# Mutating a nanobody against a PqqD family protein

The target was a PqqD family protein from Eubacteriales.

Target sequence: MEYRVNPNAVYVEVCDEYLLVAVGEARGRLPQLRKLSESGAFIWRELEKGLASESIICAVMQEYEVSCDEAQSGFAAFVSTLMKEGYITESE

Starting nanobody, numbered sequentially along the chain: QVQLQESGGGLVQPGGSLTLSCAASGYTFSAYGMGWFRQAPGKENEGVAAIGAVSGSTTYADSVKGRFTISRDNAKDTVYLRMNSLKPEDTAIYYCASDFFGTMRSADYDYWGQGTQVTVSS

Predicted complex (target, then binder):
């Protein structure tokens, strides 16, 4: 299962905050700003690179020193949440 | 809408015990890690304890190891912090937090409660 970030949600780092900014057609449809946790920002940036889900899960395991099951669960929760909010779509 | 609500704070004597609760709603609680954080007056927010979603692995700040216990009850969508042998330096506002992983870094958390005051009087 592969995912794609909304091209009208721009990732910005400001003063140790991680933000998604609604631009273009997303303005008025998404919140103007959506804060991400550091872990959420990490996953978002990996998705922006176009990495496969399995590669992102491996990167989470290394960065946060969590088990495969916890990385899979956390990745799925992130994607599910942001898909419901309109920030992520399924690619295939 | 995700909501986290702490309870169980209060005034206690040194050496006493309290158990904090954090009730969660508006999301699939069992899929998320949870953490407890505290902020004393004039000090930075610090991680106290964290618990993972799947493995249930726990992490504690060195200052609370052996005195505090984090646990969760996924049937009640609630995380707990049992605090024993309380010291005046444990006085702080305690916050529960939820995100995809159970880390000790406040920056890793998306969702935060309003906080509950714990005061340990000398």
């Amino acid at each position: 299962m592969e995912y794609r970030v909304n091209p009208n949600a721009v990732y910005v780092e400001v003063c140790d905050e991680y933000l998604l900014v609604a631009v273009g057609e997303a303005r008025g449809r998404l919140p103007q700003l959506r804060k991400l946790s550091e872990s959420g920002a990490f996953i978002w940036r990996e998705l922006e690179k176009g990495l496969a889900s399995e590669s992102i899960i491996c990167a989470v395991m290394q960065e946060y020193e969590v088990s495969c099951d916890e990385a899979q669960s956390g990745f799925a929760a992130f994607v599910s949440t942001l898909m419901k909010e309109g920030y992520i779509t399924e690619s295939e | 809408q995700v909501q986290l609500q702490e309870s169980g704070g209060g005034l206690v004597q040194p050496g006493g015990s309290l158990t904090l609760s954090c009730a969660a709603s508006g999301y699939t609680f069992s899929a998320y890690g949870m953490g407890w954080f505290r902020q004393a007056p004039g000090k930075e927010n610090e991680g106290v304890a964290a618990i993972g979603a799947v493995s249930g692995s726990t992490t504690y700040a060195d200052s609370v190891k052996g005195r505090f216990t984090i646990s969760r009850d996924n049937a009640k969508d609630t995380v707990y912090l049992r605090m024993n042998s309380l010291k005046p330096e444990d006085t702080a506002i305690y916050y529960c937090a939820s995100d995809f992983f159970g880390t000790m870094r406040s920056a890793d958390y998306d969702y935060w409660g309003q906080g509950t005051q714990v005061t340990v009087s000398s």

All structures and changes in binding described here were predicted by computer, not measured in the laboratory.

## 1. F101P

The CDR3 mutation F101P ranked lower than its parent, the starting design. Phe101 had rested against target Ser39, Ile43, Val60, Tyr64 and Gly74, whereas the mutant could not be placed reliably. Proline probably covered too little of this largely hydrophobic patch, and may have distorted the loop.

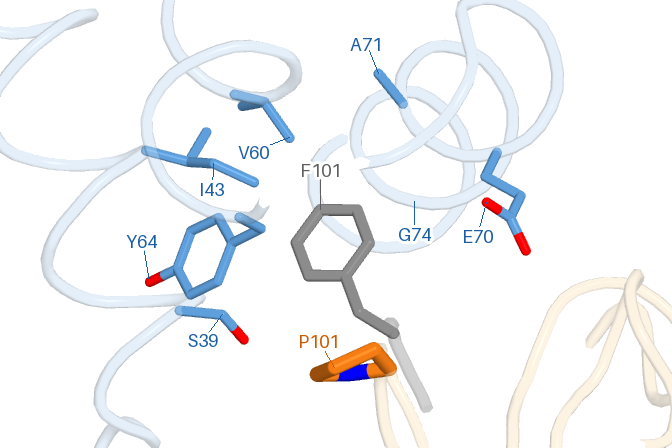
F101P near target Ile43, Val60 and Tyr64, with the old side chain gray, the new one orange and target residues blue. Throughout, dashed lines are the polar contacts of just the one model drawn; only those that persist from model to model count as bonds in the text.

## 2. F100L, Y109E and Y111A

Combining F100L, Y109E and Y111A in CDR3 also lowered the rank. Phe100 had packed against target Gly74, Ala77 and Phe78, while both tyrosines only grazed the target. The mutant's binding mode was uncertain, and no single mutation could be blamed.

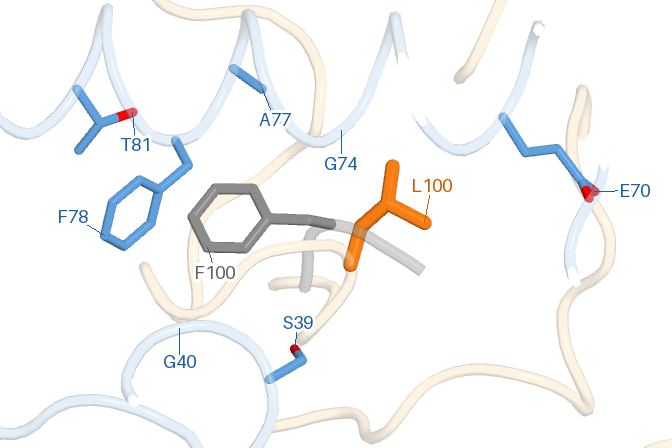
F100L beside target Gly74, Ala77 and Phe78.

## 3. F100Y

With F100Y, the design ranked far higher and became the parent. Tyrosine kept the ring packing on target Gly74, Ala77 and Phe78 while adding a hydroxyl. Nearby hydrogen bonds shifted: binder Asp108 gained one to the target's Ser39 backbone and binder Asp110 one to Ser37, while binder Asp99 lost its bonds to both serines. These contacts did not readily explain so large a gain.

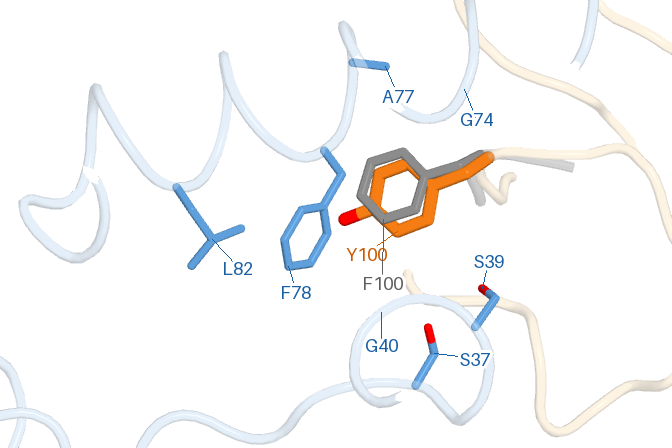
F100Y among target Gly40, Gly74, Ala77 and Phe78.

## 4. D110S

D110S, in CDR3, ranked higher and was carried forward. Asp110 had hydrogen-bonded to target Ser37; Ser110 packed against that residue and bonded to the backbone of target Glu38. Binder Asp99 regained its bond to Ser37, although binder Arg105 lost a salt bridge to Glu38. A small hydroxyl side chain may have fitted this edge of the site more easily.

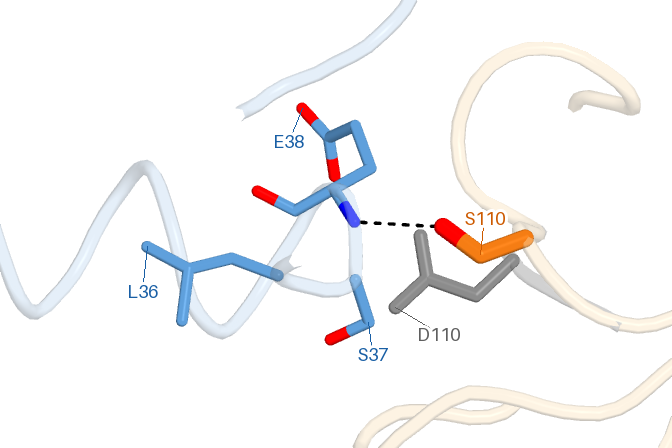
D110S near target Ser37 and Glu38, with the old binder laid onto the new pose.

## 5. G52A

In CDR2, G52A ranked far lower than the parent, which now carried Tyr100 and Ser110. Gly52 had only brushed target Glu70, and the added methyl group packed against it. The contacts did not explain the loss, though glycine's backbone freedom may have mattered.

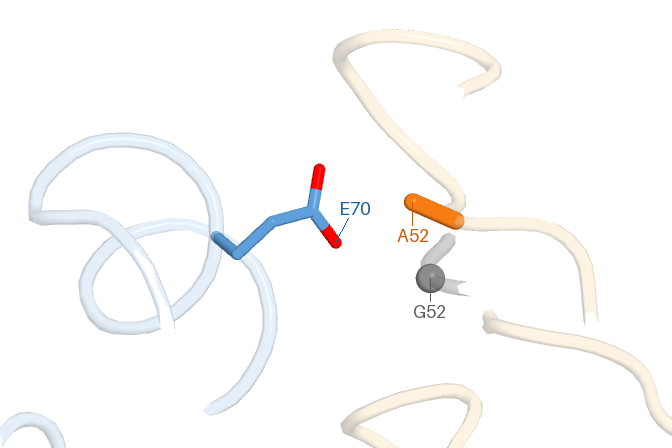
G52A beside target Glu70.

## 6. D99Y

The CDR3 mutant D99Y ranked far lower too. In the parent, Asp99 hydrogen-bonded to target Ser37 and Ser39 and to the backbone of Glu38 and Ser39. Tyrosine left no dependable model of the complex. A compact carboxylate suits the exposed amides at the start of a helix, a role that a bulky ring probably could not fill.

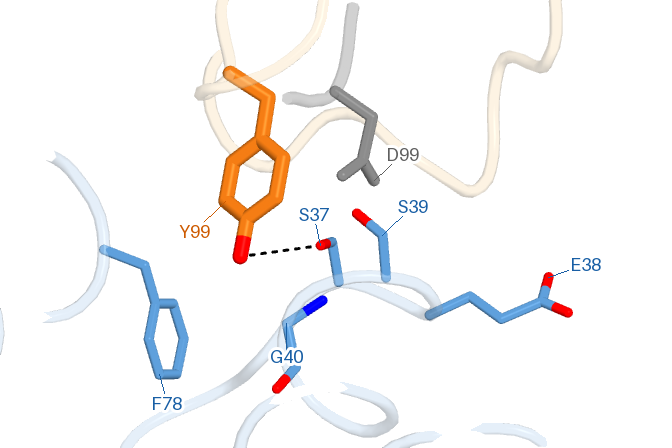
D99Y near target Ser37, Glu38 and Ser39.

## 7. Y111L

Y111L, at the end of CDR3, gave a lower rank. Tyr111 had made marginal contact with target Ser37, and leucine made no lasting contact. So small a change explained little; the aromatic ring may instead have supported the binder's own loop.

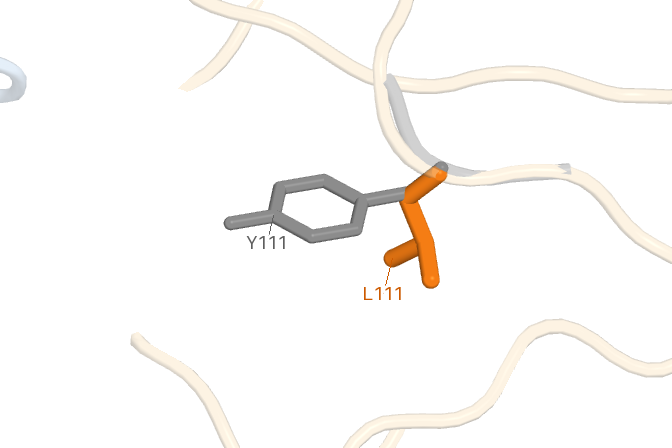
Y111L, with the old binder laid onto the new pose and no target residue near enough to draw.

## 8. Y100F

The reversion Y100F ranked far below the parent. Phenylalanine still packed on target Gly74, Ala77 and Phe78 and also reached Thr81, but lost Tyr100's packing and backbone hydrogen bond with target Ser39. Binder Phe101 also lost contact with target Tyr64. Together with trial 3, this suggested that the hydroxyl mattered, perhaps by influencing how the loop sat.

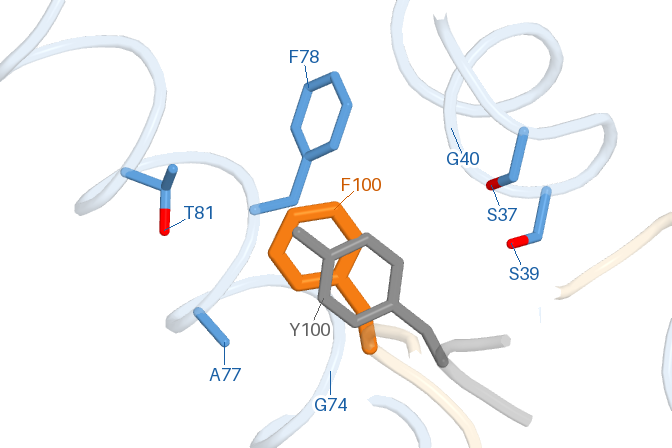
Y100F among target Ser39, Ala77, Phe78 and Thr81.

## 9. Y100N

A smaller, polar replacement, Y100N, likewise ranked far lower. Asn100 hydrogen-bonded to target Ser37 and Ser39 but gave up the packing on Gly74, Ala77 and Phe78. Extra polar bonds apparently could not replace a ring lying against that helix.

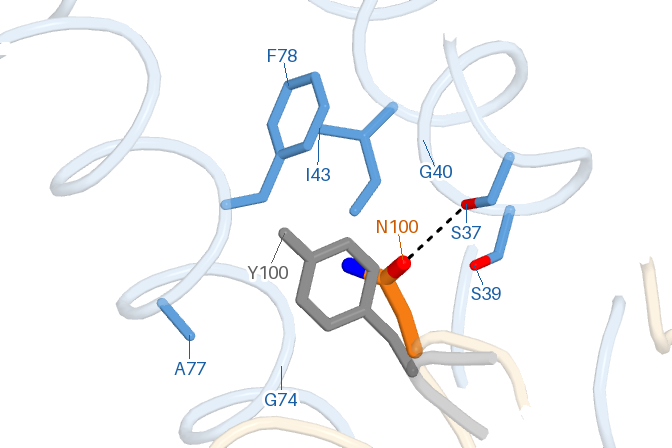
Y100N near target Ser37, Ser39 and Phe78.

## 10. V54N, D99H and F101M

V54N in CDR2, together with D99H and F101M in CDR3, sent the design far lower in rank. The mutations altered Val54, which packed on target Asp69 and Glu70, along with the Asp99 hydrogen-bond network and the hydrophobic Phe101 contact. No trustworthy arrangement emerged, and their separate effects remained unknown.

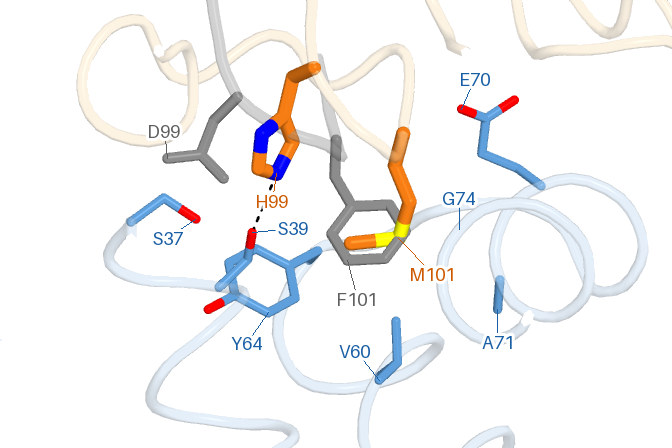
F101M and D99H near target Ser37, Ser39, Val60 and Tyr64.

## 11. R105F

A far lower rank followed R105F in CDR3. Arg105 had donated a hydrogen bond to the backbone of target Glu63, while the mutant's position on the target was unresolved. Phenylalanine has neither a side-chain donor nor a positive charge, which probably made it a poor partner for this acidic region.

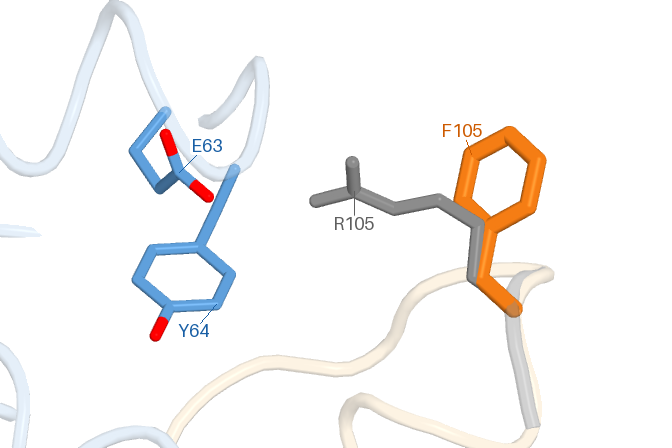
R105F near target Glu63 and Tyr64, with the variant laid onto the parent's pose.

## 12. D99Q, Y100L and D108R

The CDR3 combination D99Q, Y100L and D108R ranked far lower. Arg108 replaced an aspartate lying close to target Glu38 and formed salt bridges with Glu38 and Glu63. However, Gln99 bonded only to target Ser39, and Leu100 packed only on target Gly74. These losses may have outweighed the charge pairing, although no mutation was tested alone.

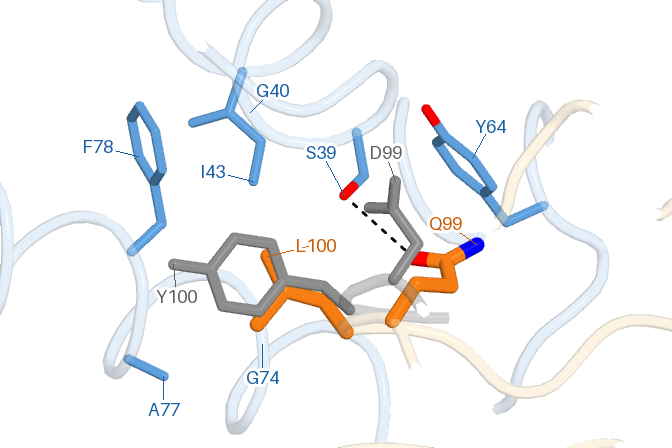
Y100L and D99Q near target Ser39, Gly74 and Phe78.

## 13. S110N

S110N placed the design far below the parent. Serine's packing on target Ser37 and its bond to the Glu38 backbone gave way to glancing contacts along target Arg34 to Ser37. The amide apparently lacked the geometry to keep that bond or find another.

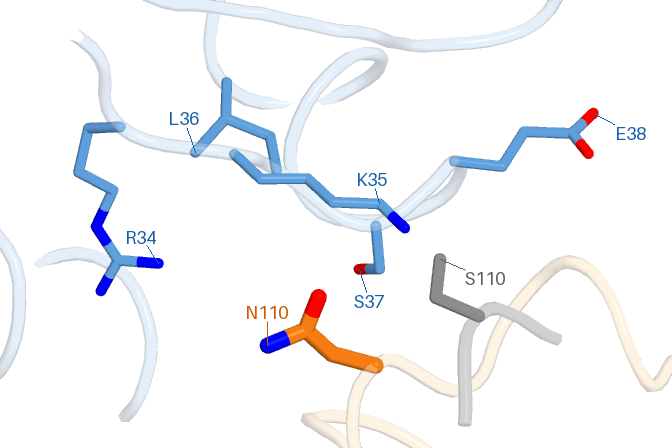
S110N alongside target Arg34 to Glu38.

## 14. A53H

The CDR2 mutation A53H ranked lower. His53 kept alanine's backbone hydrogen bond to target Glu70, added packing on Glu70 and Ser73, and bonded to Ser73. The added contacts left the decline unexplained.

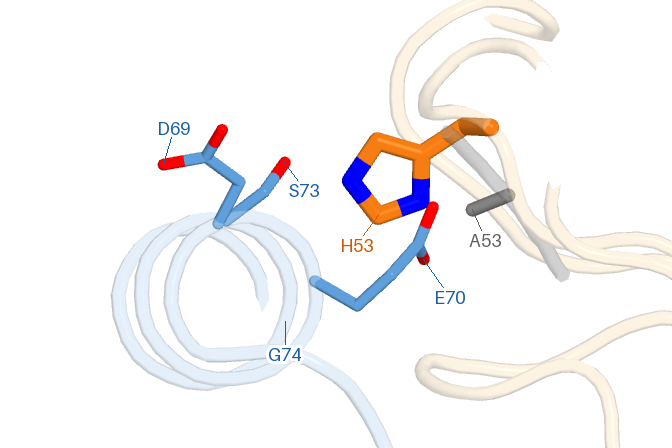
A53H beside target Glu70 and Ser73.

## 15. G52L, S106A and S110E

When G52L in CDR2 was combined with S106A and S110E in CDR3, the design ranked lower. Leu52 packed on target Glu70, and position 106 had no persistent contact before or after. Glu110 formed a salt bridge with target Arg34 and bonded to Ser37, while binder Asp99 lost its bond to that serine. Trial 5 made the loss of Gly52 a plausible cause, but not a proven one.

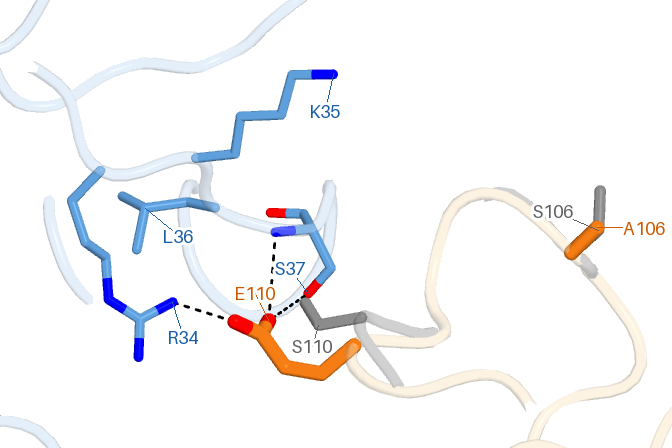
S110E and S106A with target Arg34 to Ser37, the old binder laid onto the new pose.

## 16. D108S

D108S ranked lower than the parent. Serine removed a negative charge near target Glu38, but also lost Asp108's packing on target Tyr64 and only skimmed the surface. Relief of repulsion seemed insufficient without a substantial contact in its place.

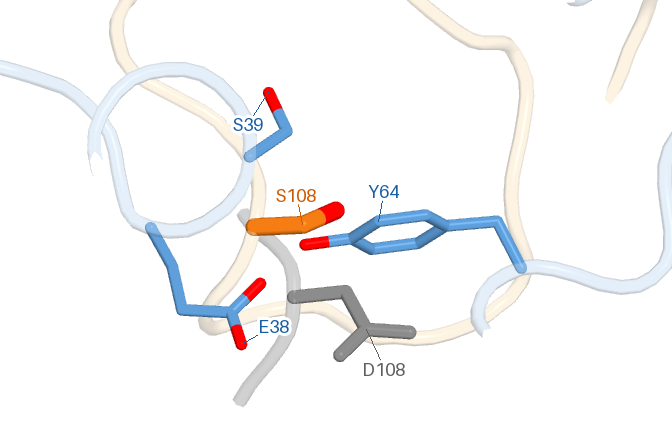
D108S near target Glu38, Ser39 and Tyr64.

## 17. Y100M

With Y100M, the rank was far lower. Methionine packed on target Ser39, Ile43, Gly74 and Phe78, but lost the Ala77 contact and the backbone bond to Ser39. Binder Phe101 no longer touched target Ile43. A flexible hydrophobic chain thus appeared to be a poor substitute for tyrosine.

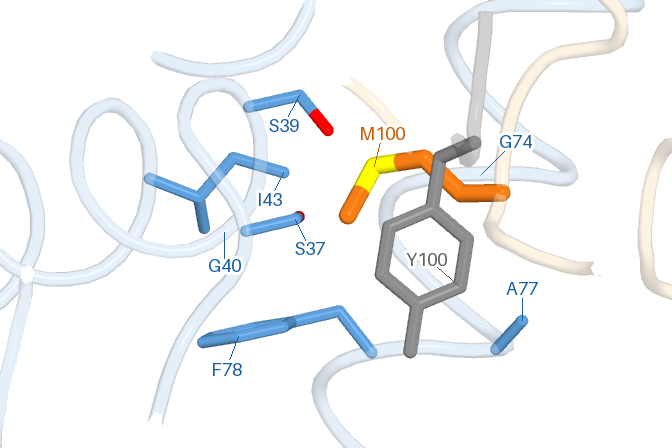
Y100M among target Ser39, Ile43, Gly74 and Phe78.

## 18. F101I, D108E and S110E

The CDR3 combination F101I, D108E and S110E ranked far higher and was kept. Ile101 retained packing on target Ser39, Val60 and Tyr64, though not on Ile43, Val66 or Gly74. Glu108 left target Tyr64 to pack on Tyr18 and Glu38, forming a salt bridge with Lys35 and a backbone-to-backbone bond with Glu38. Glu110 traded serine's contacts for a salt bridge with target Arg34 and a bond to the Ser37 backbone. Binder Arg105 also paired with target Glu65.

The longer acidic side chains plausibly helped by reaching the target's basic strand. No mutation could be credited alone, however, and Glu110 had also reached Arg34 in the lower-ranked design of trial 15.

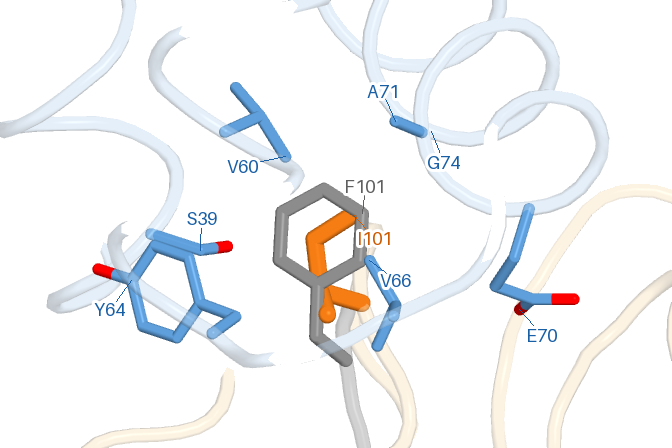
F101I near target Ser39, Val60 and Tyr64.

## The final design and the target's preferences

The design from trial 18 was the best overall. It carried F100Y, F101I, D108E and D110E relative to the start, ranked far higher than that design, and had a confidently predicted interface.

Final sequence: QVQLQESGGGLVQPGGSLTLSCAASGYTFSAYGMGWFRQAPGKENEGVAAIGAVSGSTTYADSVKGRFTISRDNAKDTVYLRMNSLKPEDTAIYYCASDYIGTMRSAEYEYWGQGTQVTVSS

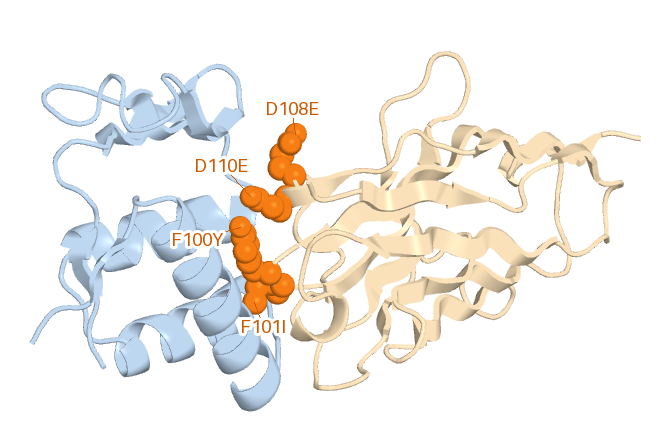
The final complex, with the target pale blue, the binder pale orange and side chains that differ from the start as orange spheres.

The predictions favored an interface carried mainly by CDR3. Its center was tyrosine at position 100, against target Gly74, Ala77 and Phe78, and a hydrophobic residue at 101, against target Val60 and Tyr64. Aspartate at 99 supplied hydrogen bonds to target Ser37 and Ser39. Complementary charges lay around this center: Arg105 met target Glu65, while glutamates at 108 and 110, favored as a set with Ile101, met target Lys35 and Arg34. Outside CDR3, binder Tyr32 contacted target Ala77 and Thr81, and binder Ala53 to Ser55 hydrogen-bonded to target Glu70.

The predictions disfavored every tested replacement of Tyr100, even phenylalanine, as well as tyrosine at 99, proline at 101, phenylalanine at 105, serine at 108, asparagine at 110 and leucine at 111. They also favored leaving Gly52 and Ala53 small, since designs with larger side chains there gained contacts yet ranked lower.